# Side-chain preferences of an antibody Fv against a nuclear transport factor 2 family protein

## The target surface

The surface covered by the antibody combines a helical patch with neighbouring loops and strands on a nuclear transport factor 2 family protein from the Terrabacteria group. It is rich in charge, with arginine and lysine lying among acidic residues and a few aromatic side chains. The binder is an Fv, made of a heavy and a light variable domain. Nothing here has been measured: the structures and all changes in binding are a model's predictions.

Target sequence: MRRARGRDRAAQRHRRGLPGGCLVSETAPAELTREDREELVALGHAYAFAADARDFEGFAALFTPDGVLIPSRGRYDGREAIAKGVSGLRRYDRTYHFVGQSRFWVEDGVVRGETYCIAHHFTETEDEGTRDRVMYIHYRDVYARHEGAWRFAHRELGVVWAGQEDKPDGPS

Starting Fv: VH: QVQLQESGPGLVKPSQTLSLTCSFSGFSLSEDDTSVGWIRQPSGKGLEWLAYIDWENIKKYNPSLKSRLTISKDTSKNQVSLKITSVTAADTAVYFCAREENAASGYWGQGTLVTVSS VL: DIQMTQSTSSLSASVGDRVTITCRASQRIGMFLAWYQQKPGKAVKLLIYYGSRLQSGVPSRFSGSGSGTDYTLTISSLQQEDFATYFCQQSLSFPPTFGQGTKLEIK

Predicted complex (target, then binder):
């Protein structure tokens, strides 16, 4: 639930954030409000929901127009490339991104954050079982306001650990 | 530079297993994050996607044919194979392999005709 | 499965004409639509991906447009080499599915 006082500050930053770019420099706050921090947490959750729902255009819209996504391999610059890159999740029958703790700070006019995630990627095996490919992920982020909302300007995925397991019955 | 070529038996008898091989160059399923798939086209008809296999050995099959299809790869030979069991005349088609790129089949082989006939 | 419908099976046109070919999806597919060209004796060629992006090496007279469920391929000034069969394909959901094809014939 957002607090009423944070609404006014967010509106000010919102209005100033977007002359022609995805850069954070012009409107980054000196410090983050409680409402900003709540919105940034929700942004990380929206990322996971969009990926698992296969809403790839909605996923890309969580980034600024020239935002950058750096997965464990490769780099996607801009929303079109980001939608293309995340659409690779279609190779799995289901995915499940469990988002853990986040923290956010302002450093030299730039809004940064970190988020932990455990991501499961399920595929049906030829013997009617399920393969579960698990990734332990440490996101490193830069955020900016765009069109009245916090968005990812940059997200880099660090893989802490990855592994897999075959299960005879699969997830339900 | 990317090239794919299909090879197959030309003629197969009903109830037998159809085996196809895709040989490719200009990319690798061991060093590139990509996939190879199979599409077929019966004479004078549309295209039907069959299966693919990716660099991590993840396999997807057209659900309407899944019980009869097996896809596999030999990354050292840059080859992908497809088997279709229990064939009938309905399996007569030109068979293509293709590399997936940008959520589309970006590079195709020339196709190989397989006829199922007594 | 998502069905892709190309309501026109064949279309006649002359060199220099502007030609449009239409494709409809049975549900929303967003950007996940591609167009292909097939000529006898040649490999199938990708023209357009993500609904509107031109594949490398494809002439700029080809363009794709549309959203949601309704898509078009446009050839702005038809050339002799453009007489072929054209297929749309959705790639949002497995299995990827193709339209029935539209054969473009010389008038």
């Amino acid at each position: 639930m957002r607090r009423a006082r944070g609404r006014d500050r967010a509106a000010q930053r919102h209005r100033r954030g977007l002359p022609g770019g995805c850069l954070v420099s012009e409107t980054a706050p000196a410090e983050l409000t409680r409402e900003d921090r709540e919105e940034l947490v929700a942004l990380g959750h929206a990322y996971a929901f969009a990926a698992d729902a296969r809403d790839f255009e909605g996923f890309a819209a969580l980034f600024t127009p020239d935002g950058v996504l750096i997965p464990s391999r490769g780099r996607y610059d801009g929303r079109e490339a980001i939608a293309k890159g995340v659409s690779g999740l279609r190779r799995y029958d289901r995915t499940y991104h469990f988002v853990g703790q986040s923290r956010f700070w302002v450093e030299d006019g730039v809004v940064r954050g970190e988020t932990y995630c455990i991501a499961h990627h399920f595929t049906e095996t030829e013997d009617e079982g399920t393969r579960d490919r698990v990734m332990y992920i440490h996101y490193r982020d830069v955020y900016a306001r765009h069109e009245g909302a916090w968005r990812f300007a940059h997200r880099e995925l660090g893989v802490v650990w990855a592994g897999q397991e075959d299960k005879p019955d699969g997830p339900s | 530079q990317v090239q794919l070529q299909e090879s197959g038996p030309g003629l197969v008898k009903p109830s037998q297993t159809l085996s196809l091989t895709c040989s490719f160059s200009g990319f690798s399923l061991s060093e590139d994050d990509t996939s190879v798939g199979w599409i077929r086209q019966p004479s004078g008809k549309g295209l039907e996607w069959l299966a693919y296999i990716d660099w991590e050995n993840i396999k997807k099959y057209n659900p309407s044919l899944k019980s009869r299809l097996t896809i596999s790869k030999d990354t050292s030979k840059n080859q992908v194979s497809l088997k279709i069991t229990s064939v009938t005349a309905a399996d007569t088609a030109v068979y293509f392999c293709a590399r997936e790129e940008n959520a589309a089949s970006g590079y195709w082989g020339q196709g190989t005709l397989v006829t199922v006939s007594s | 499965d998502i069905q892709m419908t190309q309501s026109t099976s064949s279309l006649s046109a002359s060199v220099g004409d502007r030609v449009t070919i239409t494709c409809r999806a049975s549900q929303r597919i967003g950007m996940f639509l591609a167009w292909y060209q097939q000529k006898p004796g040649k490999a199938v060629k990708l023209l357009i991906y993500y609904g509107s992006r031109l594949q490398s090496g494809v002439p700029s007279r080809f363009s794709g447009s549309g959203s949601g469920t309704d898509y078009t391929l446009t050839i702005s000034s038809l050339q002799q080499e453009d007489f072929a069969t054209y297929f749309c394909q959705q790639s949002l959901s497995f299995p990827p599915t193709f339209g029935q094809g539209t054969k473009l014939e010389i008038k």

Residues are numbered sequentially along each chain, without an antibody numbering scheme. In the starting model, heavy D54, W55, E56, I58 and K60 of CDR-H2 gather around target R91. Further salt bridges join heavy D33 to target R73, heavy K59 to target E126, heavy K60 to target D93 and heavy K66 to target E124. The light chain covers the helical patch, with light F32 against target F56 and S87, light Y50 against target K84 and light F94 against target R90. Each variant is built on the current lead, initially this starting Fv, and compared with it.

## The helical patch and its border

Heavy A103P/S105F, in CDR-H3, is predicted to bind more tightly than the starting Fv. Heavy A103 only grazes target R90, and the proline lies lightly against target K84, S87 and R90. Heavy position 105 makes no lasting target contact as either serine or phenylalanine. Nearby, light Y50 gains packing against target E80, while light M31 loses its contact with target A83. Proline may steady the loop by restricting its backbone, but the effects of the two substitutions cannot be separated. Both are carried forward in the current lead.

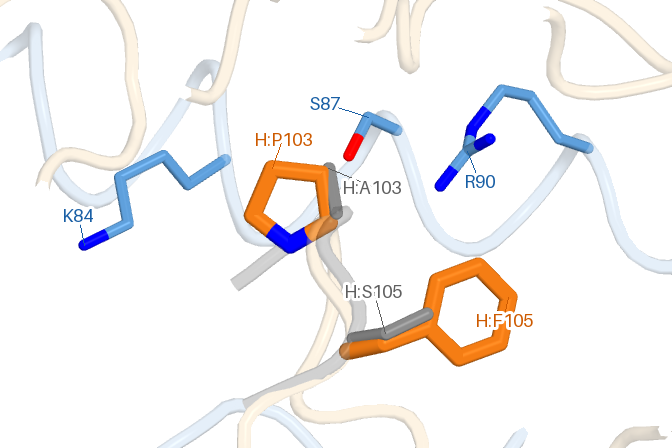
Heavy A103P/S105F beside target K84, S87 and R90, with old side chains in gray, new ones in orange and target residues in blue. Throughout, dashed lines are the polar contacts of just the one model drawn; the text goes by what most predictions agree on, which may be fewer bonds.

With heavy I58W/light F94W, predicted affinity is far lower. Heavy W58 keeps the isoleucine's contacts with target R91, Y92 and T123 and extends to target R131 and R133. Light W94 still rests on target R90 and adds a hydrogen bond to its backbone. These added contacts do not explain the loss. One or both indoles may be too bulky to fit without strain, and neither is retained.

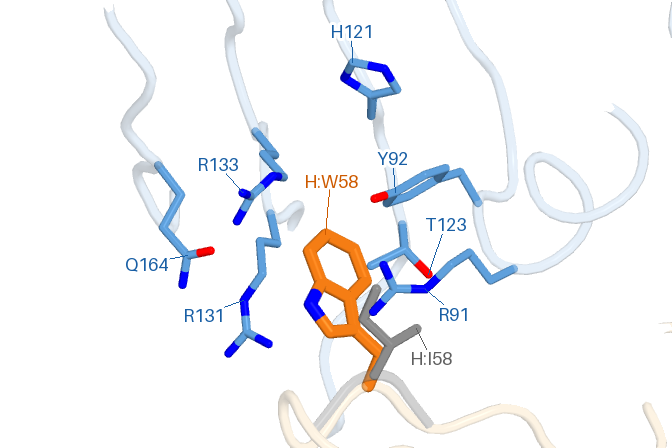
Heavy I58W among target R91, Y92, H121, T123, R131, R133 and Q164.

Light F32H/S91T is predicted to weaken binding. The histidine stays against target F56 but gives up the phenylalanine's contact with target S87. Light S91 has a backbone hydrogen bond with target R90, whereas the threonine scarcely reaches that residue. Heavy E56 gains a hydrogen bond to target Y92 and heavy P103 settles against target R90, apparently without making up for the looser light-chain fit. The current lead stands.

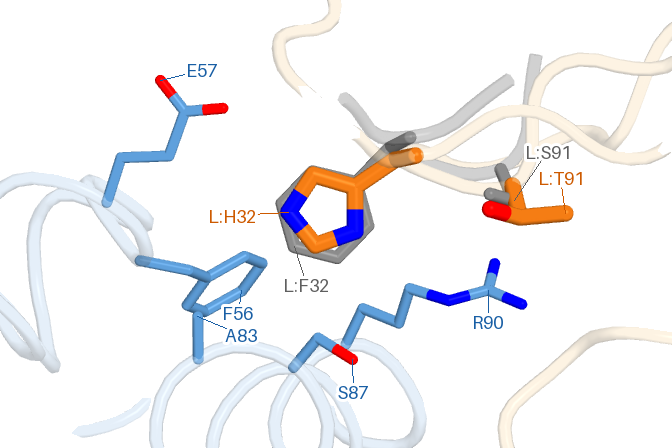
Light F32H/S91T with target F56, E57, A83, S87 and R90.

## The polar network of the heavy chain

The heavy E56Q/light L92I variant is predicted to bind more weakly and is set aside. Neutralising heavy E56 exchanges its salt bridges with target R91 and R133 for a hydrogen bond to target Y92. Heavy W55 also shifts from target R91 to target R73, which loses its salt bridge with heavy D33. Because light I92 contacts target F56 as the leucine does, the lost charge is the more plausible cause, although it is not tested alone.

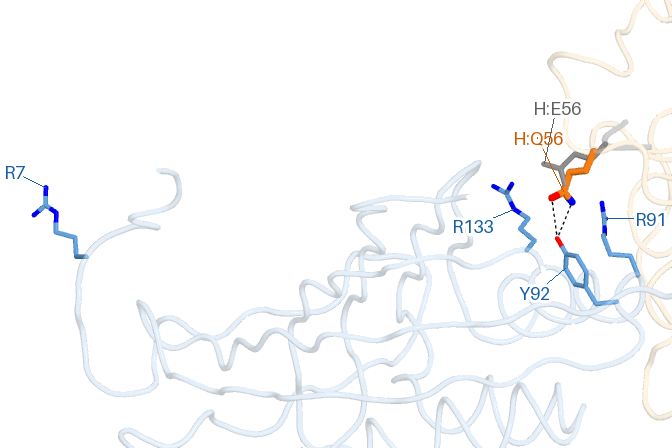
Heavy E56Q with target R7, R91, Y92 and R133.

Heavy D54Q/K59N is predicted to diminish binding greatly. In the current lead, heavy D54 pairs with target R91, while heavy K59 lies along target E126 and forms a salt bridge with it. The variant cannot be placed reliably on the target, so its new contacts are unknown. Replacing complementary charges with neutral amides probably removes attraction that helps position CDR-H2. The original residues stay.

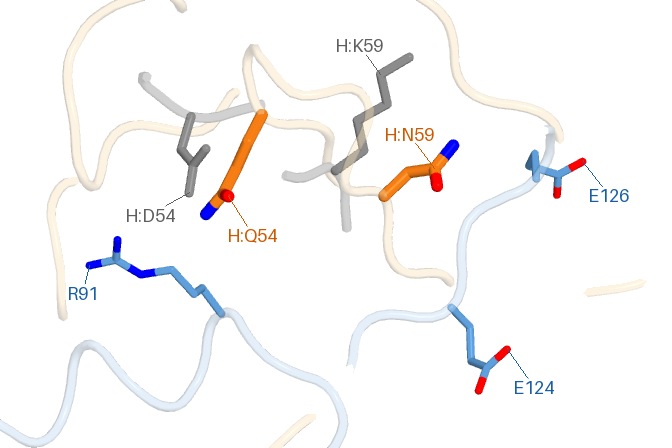
Heavy D54Q/K59N with target R91, E124 and E126.

Predicted affinity is much lower for heavy I58W/light R53T, which is also dropped. The tryptophan again reaches target R131 and R133 in addition to the isoleucine's partners. On the light chain, the packing and salt bridge between R53 and target E80 give way to a hydrogen bond from the shorter, neutral threonine. Both variants containing heavy W58 fare very poorly, which casts suspicion on it, but each includes another substitution that could be responsible.

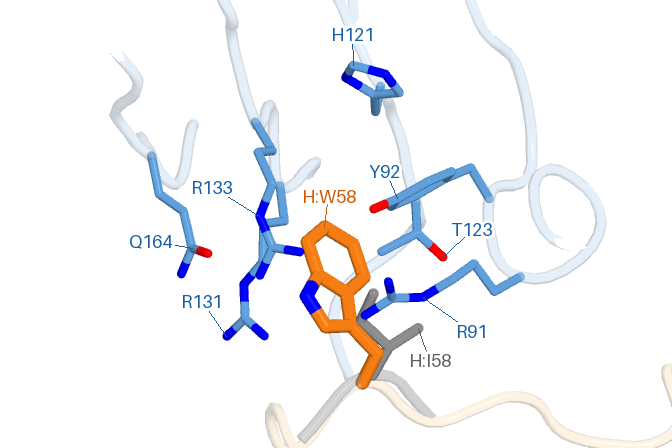
Heavy I58W, from the variant that includes light R53T, with target residues including R91, Y92, T123, R131 and R133.

Heavy N57S/K60F is predicted to bind far more weakly than the current lead. Heavy N57 has no persistent target partner, but heavy K60 lies against target R91 and pairs with target D93. No dependable bound structure emerges for the variant, and it is not kept. A phenyl ring cannot replace lysine's charge, so the lost pairing is a reasonable, though unproven, explanation.

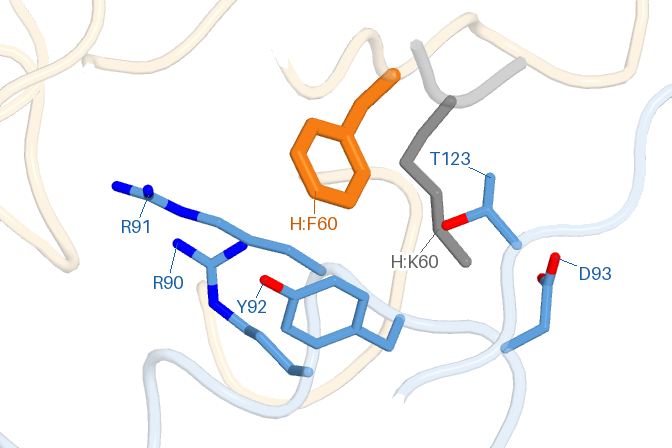
Heavy K60F with target R90, R91, Y92, D93 and T123.

Heavy D33N, in CDR-H1, leaves predicted affinity about the same. The salt bridge to target R73 becomes a hydrogen bond from an amide of similar size. A neutral polar contact therefore seems sufficient at this position. With no clear advantage to the change, the current lead keeps aspartate.

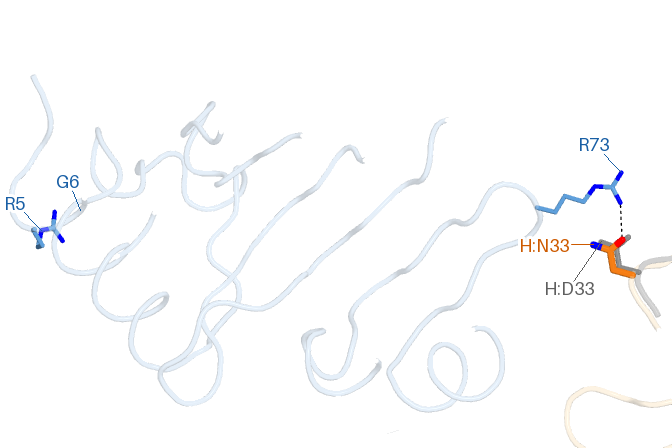
Heavy D33N with target R5, G6 and R73.

The heavy N57D variant is predicted to bind about as tightly as the current lead. Where asparagine makes no regular contact, aspartate just brushes target R131. The added negative charge forms no steady salt bridge, which may be why it brings no evident benefit. It is not adopted.

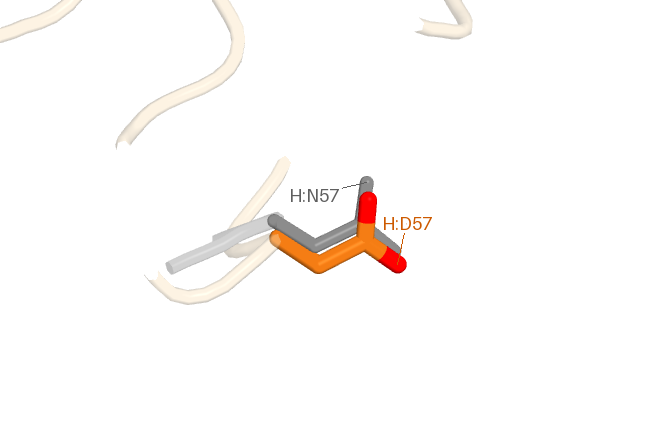
Heavy N57D, with no target residue close enough to be drawn.

## CDR-L3 and the surrounding loops

Light P96L is predicted to strengthen binding. Neither proline nor leucine holds a contact with the target here, so the effect appears indirect. The new interactions arise on the heavy chain, where E56 forms a hydrogen bond to target Y92 and K60 forms one to the backbone of target R91. This part of CDR-L3 usually lies near the junction of the variable domains, and leucine may adjust their packing or the shape of the loop. The variant becomes the current lead.

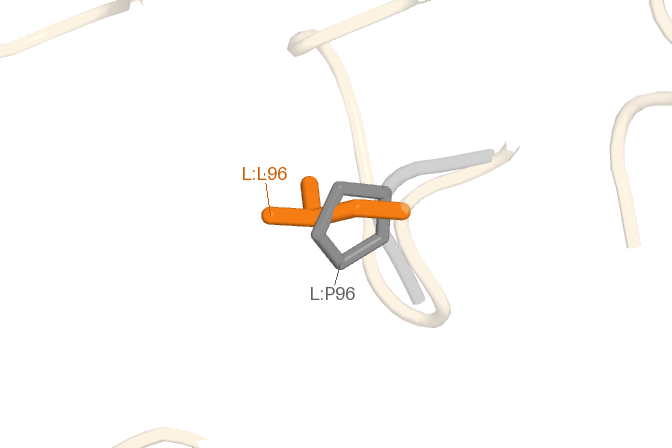
Light P96L, with no target residue near enough to appear.

Predicted affinity is higher with light L92H. Histidine preserves the leucine's packing against target F56 and adds a hydrogen bond to the backbone of target R54. Light F32 also gains contact with target A83 and K84, while heavy I58 loses contact with target T123. An imidazole offers both a flat face and polar nitrogens, which plausibly suits a site where an aromatic ring adjoins accessible backbone. This substitution joins the current lead.

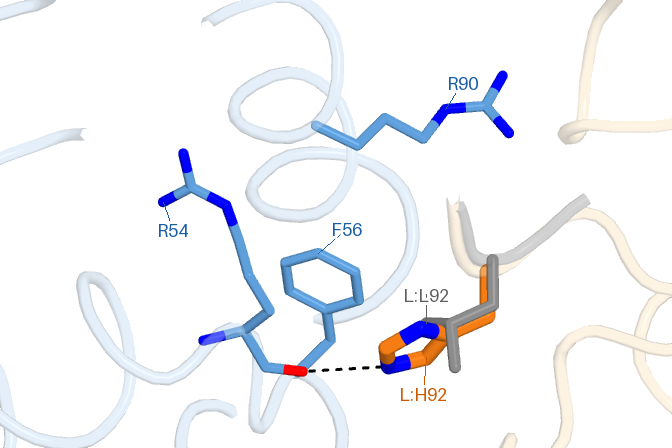
Light L92H with target R54, F56 and R90.

Light G51A, in CDR-L2, has little effect on predicted binding. Neither residue engages the target consistently. The extra methyl group seems to be tolerated without contributing anything, and glycine is retained.

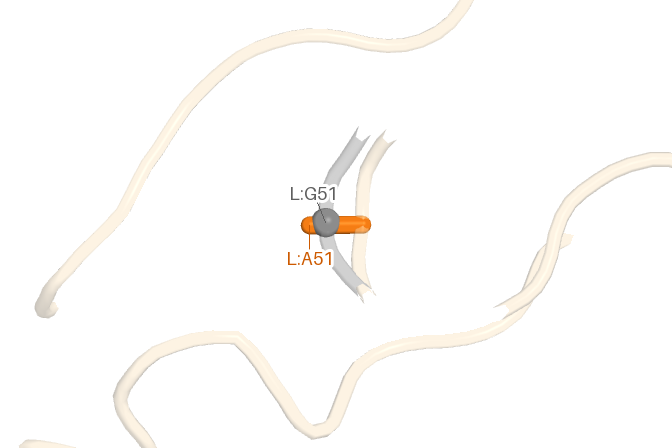
Light G51A, with no target residue within drawing distance.

On its own, light F94W is predicted to weaken binding sharply. As before, the indole lies on target R90 and hydrogen-bonds to its backbone. Packing is lost elsewhere, however, between heavy Y52 and target R91, heavy P103 and target R90, and light F32 and target E57. The larger ring may gain its hydrogen bond at the expense of the surrounding fit, and it is rejected. It could also account for the earlier result with heavy I58W/light F94W, leaving the role of heavy W58 unresolved.

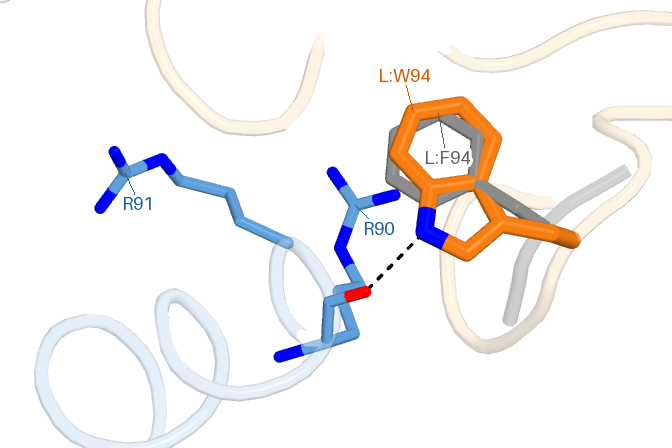
Light F94W with target R90 and R91.

For heavy T34S/P103N, predicted affinity is essentially unchanged. Heavy position 34 has no stable target contact in either form. At heavy position 103, the proline's packing against target R90 is replaced by a hydrogen bond from asparagine to target S87. This may be an even trade, suggesting that proline is not the only workable residue, although the two substitutions could mask each other. Neither is carried forward.

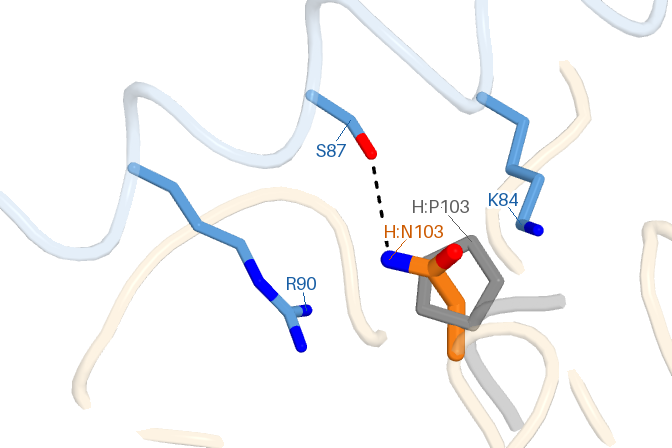
Heavy P103N with target K84, S87 and R90.

Light F94Y is predicted to diminish binding, though less severely than tryptophan at the same position. Tyrosine still rests against target R90, and heavy I58 regains target T123. However, heavy Y52 loses its packing with target R91, and light F32 its packing with target E57 and K84. Both replacements for light F94 add bulk and a polar group, and both disturb other contacts, suggesting a site best matched by a plain phenyl ring. Phenylalanine stays.

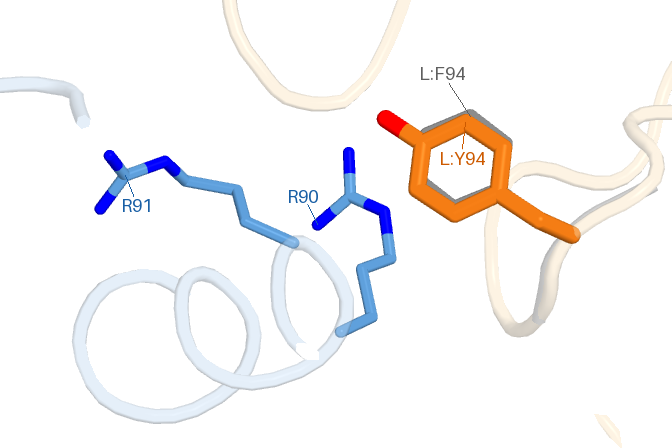
Light F94Y with target R90 and R91.

## The target loop at E126

Heavy K59Q is predicted to bind more weakly and is not taken up. The lysine's salt bridge with target E126 disappears, and glutamine finds no steady partner. Heavy Y61 also loses its hydrogen bond to target E126, and heavy Y52 its packing against target R91. The positive charge thus appears to secure this stretch of CDR-H2, a reading that also fits the result for heavy D54Q/K59N.

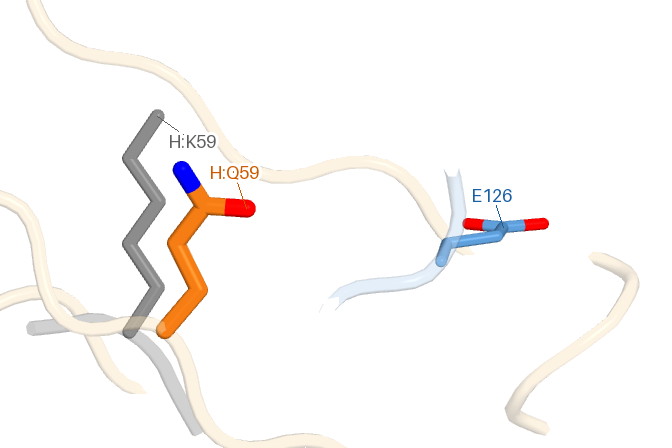
Heavy K59Q with target E126.

## The interface as a whole

The best design of the series carries heavy A103P/S105F and light L92H/P96L. It is predicted to bind far more tightly than the starting Fv, and its interface is modelled with confidence.

Final Fv: VH: QVQLQESGPGLVKPSQTLSLTCSFSGFSLSEDDTSVGWIRQPSGKGLEWLAYIDWENIKKYNPSLKSRLTISKDTSKNQVSLKITSVTAADTAVYFCAREENPAFGYWGQGTLVTVSS VL: DIQMTQSTSSLSASVGDRVTITCRASQRIGMFLAWYQQKPGKAVKLLIYYGSRLQSGVPSRFSGSGSGTDYTLTISSLQQEDFATYFCQQSHSFPLTFGQGTKLEIK

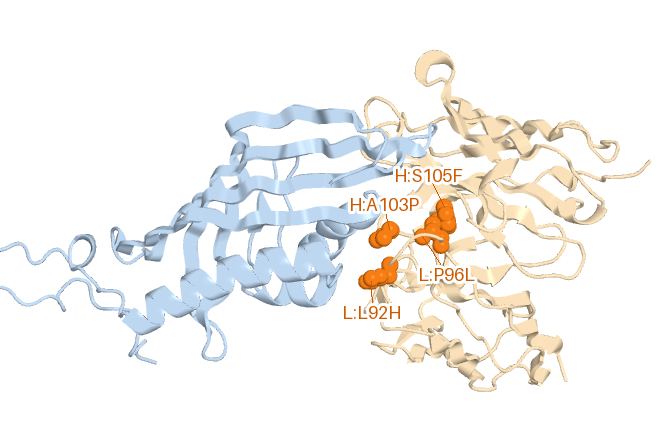
The whole final complex, with the target in pale blue, the binder in pale orange and the side chains that differ from the start as orange spheres.

The predictions favor a binder organised around target R90 and R91. Target R91 is met by acidic heavy D54 and E56 and enclosed by heavy Y52, W55, I58 and K60. Target R90 pairs with heavy E100, hydrogen-bonds with light S91 and lies against heavy P103 and light F94. The target's acidic residues are matched by basic side chains, with heavy K59 at target E126, heavy K60 at target D93, heavy K66 at target E124 and light R53 at target E80. Of these, only heavy K59 is supported by a single substitution. Charge seems less important at heavy position 33, where an amide serves about equally well.

On the light chain, the predictions favor phenylalanine at 94 and probably at 32, a histidine that can both pack and hydrogen-bond at 92, and leucine over proline at 96. In CDR-H3, they favor heavy P103 and F105 as a pair over the starting residues. They argue against neutralising the charged contacts of CDR-H2, against larger or more polar rings at light position 94 and, less certainly, against tryptophan at heavy position 58. On this surface, an added contact is expected to help only if the fit around target R90 and R91 is preserved.